# Design review: a nanobody against a Polaromonas RelE/ParE family toxin

Target, a type II toxin-antitoxin system RelE/ParE family toxin from Polaromonas sp.: MAGIKPALHSPQASVDIENTIDYYLVEAPHMVEHFVDALENAIAHIQRSPGTGSPRYAVELNIPGLQFWTLANFPFSLFYMEHDDHLWVVRLVHMSRDIPPSLQAGVV

Starting binder, a 114-residue nanobody (VHH): QVQLVESGGGLVQVGGSLRLSCVVSGSTIDGNLMGWYRQAPGKRREMVADIMYNGGAYYAGSVKGRFTISRDNAKKTSYLQMNNVKPEDTGVYYCRLLDPGPYWGQGTQVTVSS

Structure prediction before any mutation:
Amino acid sequence: MAGIKPALHSPQASVDIENTIDYYLVEAPHMVEHFVDALENAIAHIQRSPGTGSPRYAVELNIPGLQFWTLANFPFSLFYMEHDDHLWVVRLVHMSRDIPPSLQAGVV
Amino acid sequence: QVQLVESGGGLVQVGGSLRLSCVVSGSTIDGNLMGWYRQAPGKRREMVADIMYNGGAYYAGSVKGRFTISRDNAKKTSYLQMNNVKPEDTGVYYCRLLDPGPYWGQGTQVTVSS
């Protein structure tokens, strides 16, 4: 099997995901299944092709190796870093919001 | 301040067609999910259709195949094409914006007559 790395979530990313699910549960329950599917597909993609994410914010935030991948049909991006033995999912960020200053904390 | 303004409501005969429009103003924020909800007299407000910024559309079972939602992102506008309308489609139709939001329009009346 090709060297597919497990995806691990920062505590902040886990909270981001939970908050997004809760938002849809209240406001558009019919979208929850679709969001979960898009998230799982995005995680599978970065596991298969970790180098295809955008490095757009890596220099601006001074976080070398930071990449992001946008969920299909949803305005959320997975921010992640590739480590030697795993992918580290740093945050899930809504594209219409400013990139949170706490991204630095999530990279640990 | 975000405002949503619906238009295109009115009287339509059973089996006929009507097109609703919703324009978003007062915001620089692109809404990811634009939708149409409706409320018939004595009933709860229900989802009719939602459309993602990227064009993915979702429909209530009662309107699937008859209604089509679309959007023009440059005009910040969503459209609901209502075809083959039925008496149960009568109600006030509300535009909604989500991600961000929720924001609601004030509604436009659709009345289906025989």
């Amino acid at each position: 099997m090709a060297g597919i790395k497990p995806a691990l979530h920062s505590p902040q990313a886990s909270v981001d995901i939970e908050n997004t699910i809760d938002y849809y549960l209240v406001e558009a329950p019919h979208m929850v299944e679709h969001f979960v599917d898009a998230l799982e597909n995005a995680i599978a993609h970065i596991q298969r092709s970790p180098g295809t994410g955008s490095p757009r914010y890596a220099v601006e935030l001074n976080i070398p190796g930071l990449q992001f991948w946008t969920l299909a049909n949803f305005p959320f991006s997975l921010f992640y870093m590739e480590h030697d033995d795993h992918l580290w999912v740093v945050r899930l960020v809504h594209m219409s919001r400013d990139i949170p200053p706490s991204l630095q904390a999530g990279v640990v | 301040q975000v405002q949503l303004v619906e238009s295109g409501g009115g009287l339509v005969q059973v089996g006929g067609s009507l097109r609703l429009s919703c324009v978003v103003s007062g915001s620089t924020i692109d809404g990811n999910l634009m939708g149409w909800y409706r409320q018939a007299p004595g009933k709860r407000r229900e989802m009719v259709a939602d459309i993602m910024y990227n064009g993915g559309a979702y429909y209530a079972g009662s309107v699937k195949g008859r209604f089509t939602i679309s959007r023009d992102n440059a005009k910040k506008t969503s459209y609901l094409q209502m075809n083959n309308v039925k008496p149960e489609d009568t109600g006030v139709y509300y535009c909604r914006l989500l991600d961000p939001g929720p924001y609601w329009g004030q509604g436009t009346q659709v009345t289906v007559s025989s």

The site on the toxin comprised helical residues from Tyr23 to His34, a loop bearing Asn73, Phe74 and Pro75, and the strand residue His94. The nanobody's CDR3 lay against Tyr23, Tyr24 and Glu27 and reached His94, while CDR1 and CDR2 covered His30, Met31 and the loop. Residues are numbered sequentially along each chain, not by an antibody scheme.

Every structure and binding outcome here came from a computed prediction of the interface, and none was measured. Each mutant was made from, and compared with, the incumbent, the best design up to that point.

## p.Asp99Ser

The CDR3 replacement p.Asp99Ser was predicted to bind worse than the starting design. The binder's Asp99 had hydrogen-bonded to the toxin's Tyr23 and Tyr24 and rested against Pro75 and His94. Serine is shorter and uncharged, so it plausibly could not stand in for the carboxylate. The mutant could not be placed reliably on the target and was dropped.

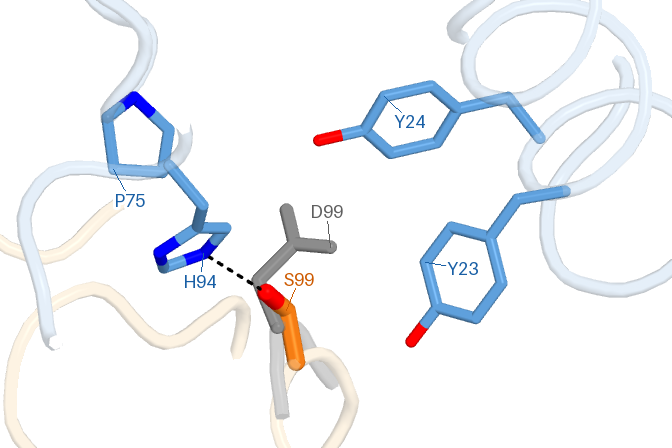
The p.Asp99Ser replacement near Tyr23, Tyr24, Pro75 and His94, with the old side chain gray, the new one orange and target residues blue. Only one of the repeated predictions is pictured each time, with dashes for its possible hydrogen bonds; the text follows the consensus of the predictions, so the two can differ.

## p.Asp50Lys

With p.Asp50Lys in CDR2, the design ranked far lower. Asp50 had formed a hydrogen bond with the target's His30, and the lysine mutant had no dependable binding geometry. A long, positive side chain was probably a poor substitute for a compact acceptor beside the imidazole ring. Aspartate stayed.

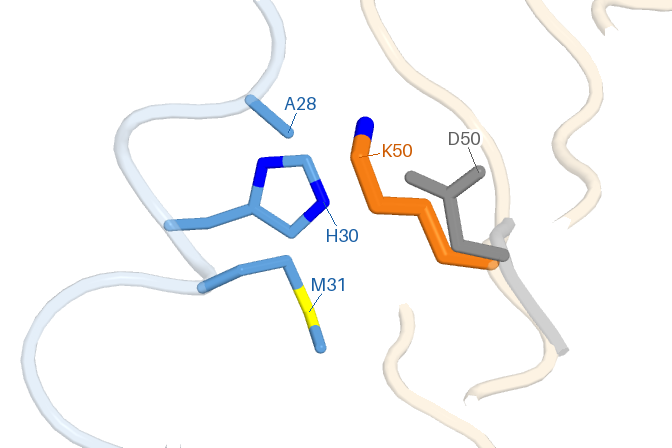
The p.Asp50Lys mutant laid onto the earlier design's pose, with target Ala28, His30 and Met31.

## p.Arg96Tyr

The CDR3 replacement p.Arg96Tyr was computed to be unfavorable. Arg96 had donated a hydrogen bond to the backbone of the toxin's Glu27. Tyrosine lacks arginine's flexibility and positive charge, both of which seem suited to this acidic spot, although the mutant's placement was too uncertain to show what it did instead. The starting design remained the incumbent.

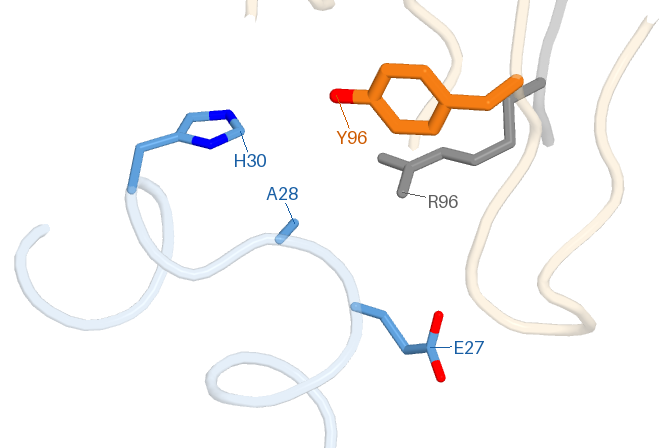
The p.Arg96Tyr replacement beside target Glu27, Ala28 and His30.

## p.Pro100Asp

The mutant carrying p.Pro100Asp in CDR3 was predicted to bind better and became the incumbent. Pro100 had only grazed the target's Tyr23. Asp100 lay against His94 and Arg97, and its backbone hydrogen-bonded to His94. Removing proline frees a backbone NH and loosens the loop, which may have mattered as much as placing an acid near arginine.

Neighboring contacts shifted too. The binder's Asp99 exchanged its side-chain bonds to Tyr23 and Tyr24 for a backbone bond to His94, Arg96 gained a salt bridge with Glu27, and Tyr58 reached His30.

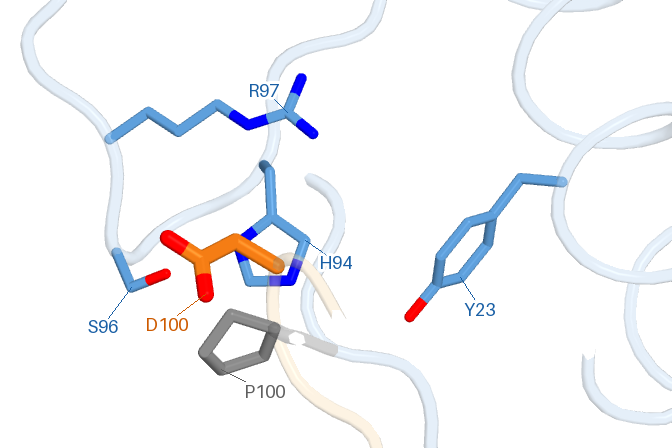
The p.Pro100Asp replacement with target Tyr23, His94, Ser96 and Arg97.

## p.Tyr58Phe

Introducing p.Tyr58Phe in CDR2 ranked the design higher, and the replacement was carried forward. Tyr58 had contacted the toxin's His30 and His34, hydrogen-bonding to the latter. Phe58 gave up that bond but nestled against both histidines and Met31, suggesting that this patch valued a nonpolar ring above a hydroxyl. In CDR3, Asp99 gained a hydrogen bond to the target's Ser96 and lost one to His94, while Leu98 left the target's Tyr23.

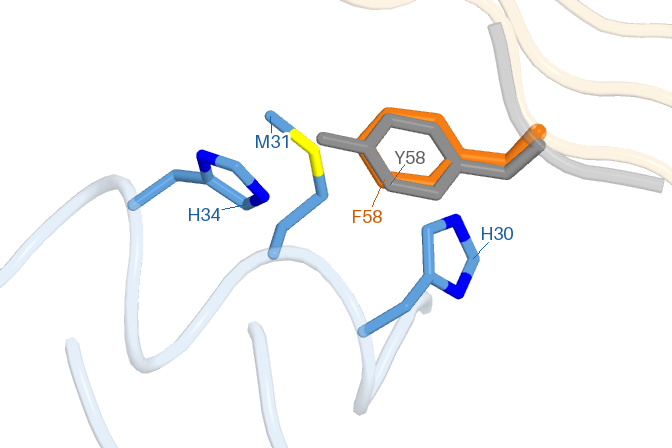
The p.Tyr58Phe replacement against target His30, Met31 and His34.

## p.Asp99Ser in the Phe58 and Asp100 background

On this incumbent, p.Asp99Ser ranked far lower and was discarded. Asp99 had been bonding to the target's Ser96 and, through its backbone, to His94. Serine again yielded no trustworthy complex. The aspartate's partners had changed, yet its reach and charge apparently still mattered.

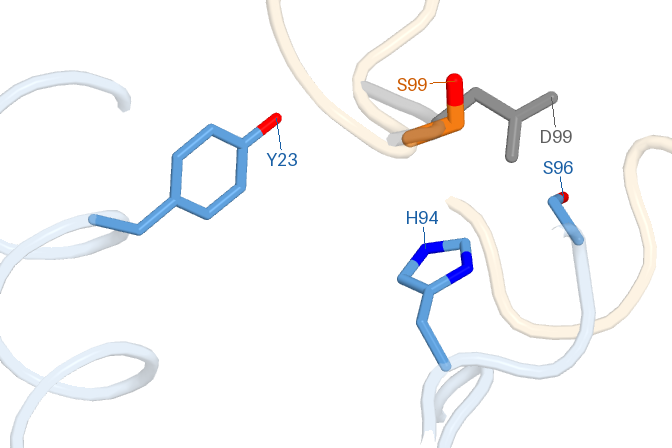
The p.Asp99Ser mutant laid onto the earlier design's pose, with target Tyr23, His94 and Ser96.

## p.Asn54Lys, p.Leu98Met and p.Asp100Leu

Combining p.Asn54Lys in CDR2 with p.Leu98Met and p.Asp100Leu in CDR3 gave a mutant predicted to bind much worse. Lys54 kept asparagine's contact with the toxin's Asn73 and added a backbone hydrogen bond to it. Met98 spread beyond leucine's partners, Tyr24 and Glu27, to Tyr23 and Ala28. Leu100 pressed against His94, Ser96 and Arg97, where Asp100 had made only light contact in the incumbent's model. The binder's Met52 traded the target's His34 for Asn73.

These broader contacts did not explain the loss, and no single replacement could be blamed. None was kept.

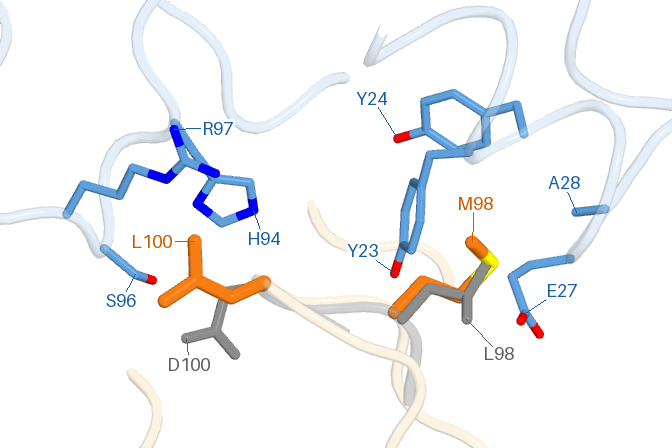
The p.Leu98Met and p.Asp100Leu replacements with target Tyr23, Tyr24, Glu27, Ala28, His94, Ser96 and Arg97.

## p.Asn32Leu

In CDR1, p.Asn32Leu was computed to be strongly unfavorable and was set aside. Asn32 had merely brushed the target's Pro75. Leucine might have been expected to suit a proline ring, but the mutant had no convincing docked arrangement, and so slight an original contact offered no explanation.

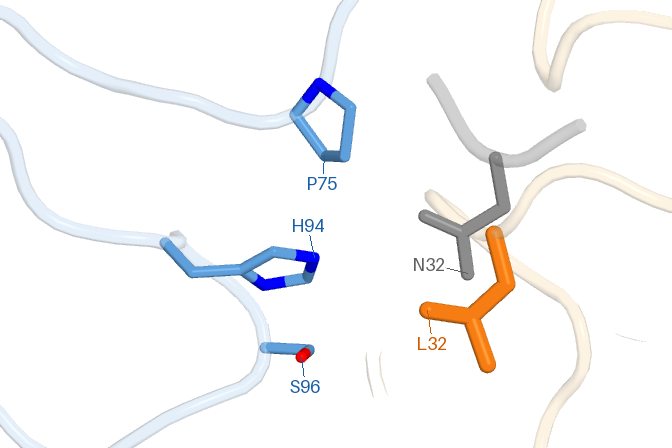
The p.Asn32Leu replacement near target Pro75, His94 and Ser96.

## p.Gly101Arg

The CDR3 mutant p.Gly101Arg ranked about level with the incumbent and did not displace it. Glycine and arginine alike only skimmed the toxin's Tyr23, so the large side chain seemed tolerated but little used. Elsewhere, the binder's Ile29 met the target's Pro75 and Ser96, Leu98 regained Tyr23, and Asp99 lost its bond to Ser96.

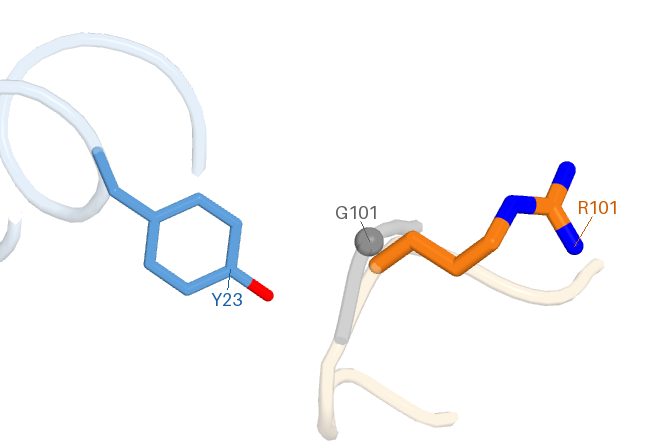
The p.Gly101Arg replacement beside target Tyr23.

## p.Asp99Leu

Predicted binding was much worse with p.Asp99Leu, so aspartate was retained. Leu99 preserved the backbone hydrogen bond to the target's His94 but could not make the side-chain bond to Ser96. The binder's Leu98 picked up Tyr23 without rescuing the mutant. As with serine, loss of the carboxylate was a likely cause.

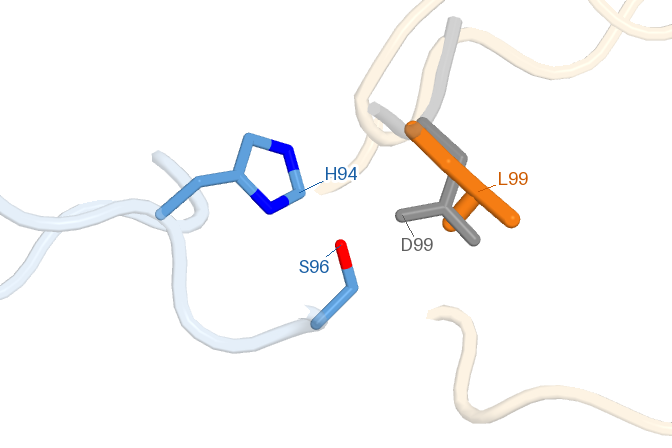
The p.Asp99Leu replacement with target His94 and Ser96.

## p.Asn32Leu, p.Asp100Tyr and p.Gly101Arg

Together, p.Asn32Leu, p.Asp100Tyr and p.Gly101Arg were computed to be favorable, and this mutant became the incumbent. Each position had previously made only glancing contact. Now Leu32 sat against the toxin's Pro75, Tyr100 lay along His94 and Arg97 with a backbone hydrogen bond to His94, and the backbone of Arg101 bonded to Tyr23. The binder's Leu98 regained Tyr23, while Asp99 lost its backbone bond to His94.

An aromatic ring can pair well with histidine and arginine, but Tyr100 was never tested alone. Since Leu32 alone had ranked far lower and Arg101 alone had been neutral, the gain could be credited only to the combination.

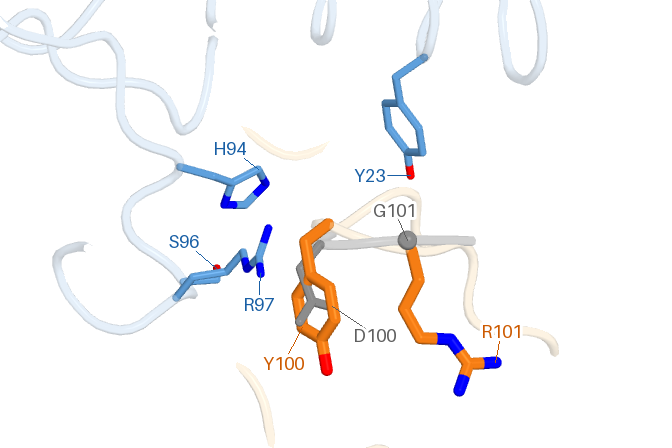
The p.Asp100Tyr and p.Gly101Arg replacements with target Tyr23, His94, Ser96 and Arg97.

## p.Arg101Asn

The replacement p.Arg101Asn ranked far lower and was not adopted. Arginine's backbone hydrogen bond to the target's Tyr23 gave way to a faint touch from asparagine. Because the bond came from the main chain, the side chain presumably acted indirectly, perhaps through loop shape. That role may have been specific to this background, as arginine had earlier offered no advantage over glycine.

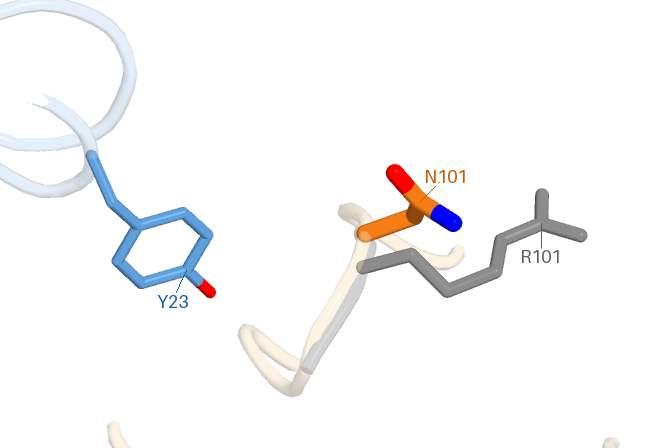
The p.Arg101Asn replacement beside target Tyr23.

## p.Asp50Ile

The p.Asp50Ile mutant was predicted to bind far worse, leaving the incumbent in place. Asp50 had both leaned on and hydrogen-bonded to the toxin's His30. Isoleucine's side chain cannot form that bond, and no credible complex emerged. Taken with lysine, this suggested a need for a small polar acceptor.

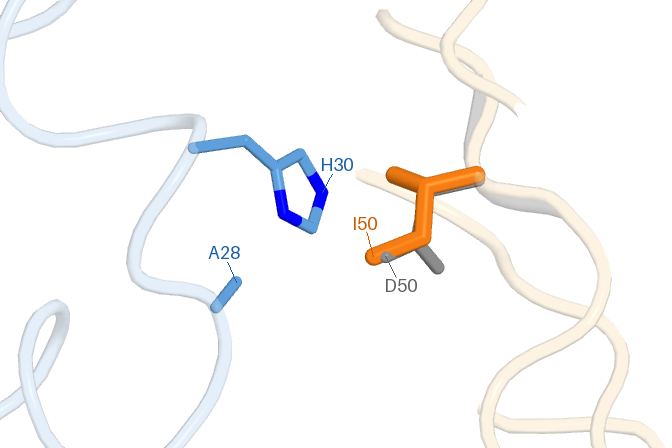
The p.Asp50Ile mutant laid onto the earlier design's pose, with target Ala28 and His30.

## p.Asp99Glu

Though conservative, p.Asp99Glu was computed to be unfavorable and was dropped. Glu99 kept the backbone hydrogen bond that Asp99 made to the target's Tyr23 in this incumbent, but lost the bond to Ser96. Charge alone appeared insufficient, with the extra methylene probably misplacing the carboxylate.

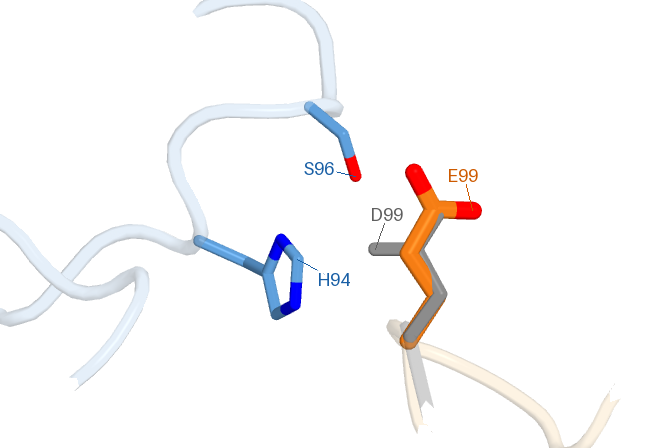
The p.Asp99Glu replacement with target His94 and Ser96.

## p.Phe58Leu

With p.Phe58Leu the ranking fell far lower, and phenylalanine stayed. Phe58 had spanned the toxin's His30, Met31 and His34, whereas the leucine mutant could not be positioned with confidence. Given that tyrosine had also contacted this patch, the likely requirement was a broad, flat ring, beyond hydrophobicity alone.

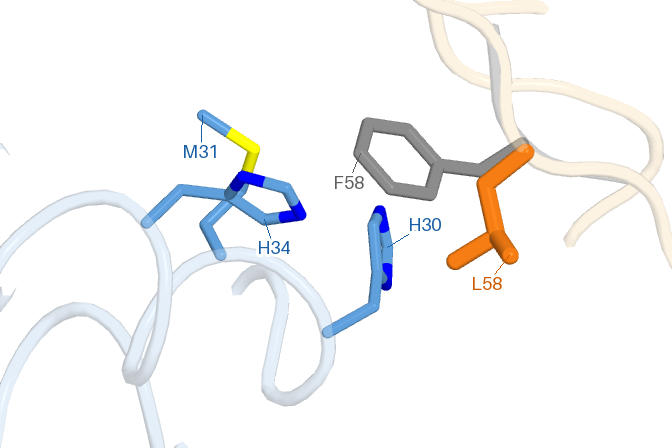
The p.Phe58Leu mutant laid onto the earlier design's pose, with target His30, Met31 and His34.

## p.Leu33Met

The CDR1 replacement p.Leu33Met was predicted to bind much worse and was not kept. Both side chains contacted the target's Met31, but the binder's Arg101 lost its backbone bond to Tyr23. The longer, unbranched methionine may have disturbed the seating of CDR3, though the local contacts did not account for so large a drop.

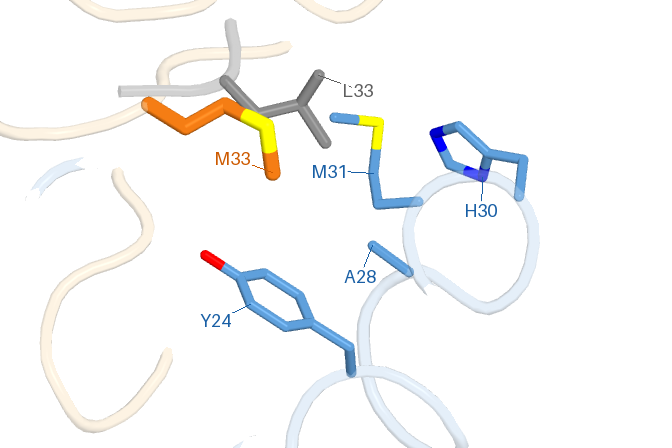
The p.Leu33Met replacement among target Tyr24, Ala28, His30 and Met31.

## p.Asp50Pro, p.Tyr53Leu and p.Asp99His

The mutant combining p.Asp50Pro, p.Tyr53Leu and p.Asp99His ranked far lower and was discarded. It removed the aspartates that bonded to the toxin's His30 and Ser96, along with a CDR2 tyrosine that scarcely reached Asn73. No reliable complex was obtained. The result agreed with the earlier sensitivity of positions 50 and 99, but the individual effects could not be separated.

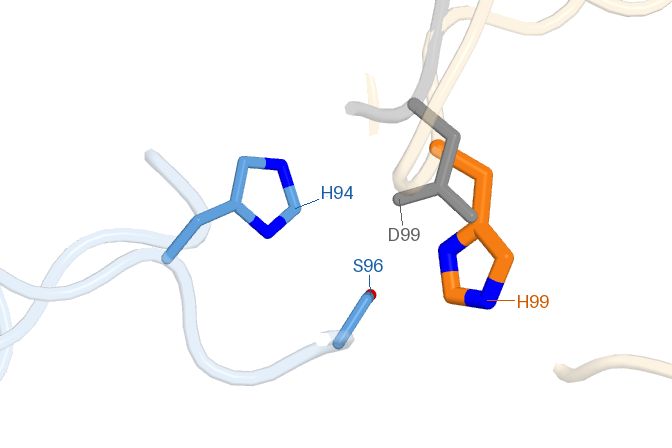
The p.Asp99His replacement, with the mutant laid onto the earlier design's pose, beside target His94 and Ser96.

## The resulting design

The best design overall carried p.Asn32Leu, p.Tyr58Phe, p.Pro100Tyr (by way of aspartate) and p.Gly101Arg. It ranked far higher than the start, and its interface was predicted with confidence.

Final sequence: QVQLVESGGGLVQVGGSLRLSCVVSGSTIDGLLMGWYRQAPGKRREMVADIMYNGGAFYAGSVKGRFTISRDNAKKTSYLQMNNVKPEDTGVYYCRLLDYRPYWGQGTQVTVSS

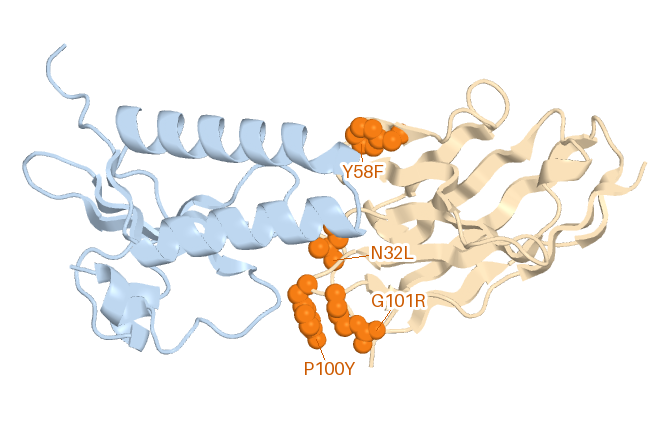
The whole final complex, with the target pale blue, the binder pale orange and side chains that differ from the start as orange spheres.

## What this target wants from a binder

Around the toxin's His30, Met31 and His34, the predictions favored a short hydrogen-bond acceptor, Asp50, and an aromatic ring without a hydroxyl, Phe58. The binder's Leu33 and Met52 added nonpolar cover over Met31. At the target's Glu27 they favored the positive donor Arg96, with Leu98 lying across the adjacent Tyr23 and Tyr24.

Toward the toxin's His94, Ser96 and Arg97, the predictions favored aspartate specifically at binder position 99, followed by a residue able to bond to His94 through its backbone. Tyr100 filled that role in company with Leu32 against the target's Pro75 and Arg101 at Tyr23, and these are best carried as a set.

The computed outcomes argued against replacing Asp50, Arg96 or Asp99, removing the ring at binder position 58, putting methionine at 33 or asparagine at 101, and introducing Leu32 alone. Additional contacts did not by themselves mean better predicted binding.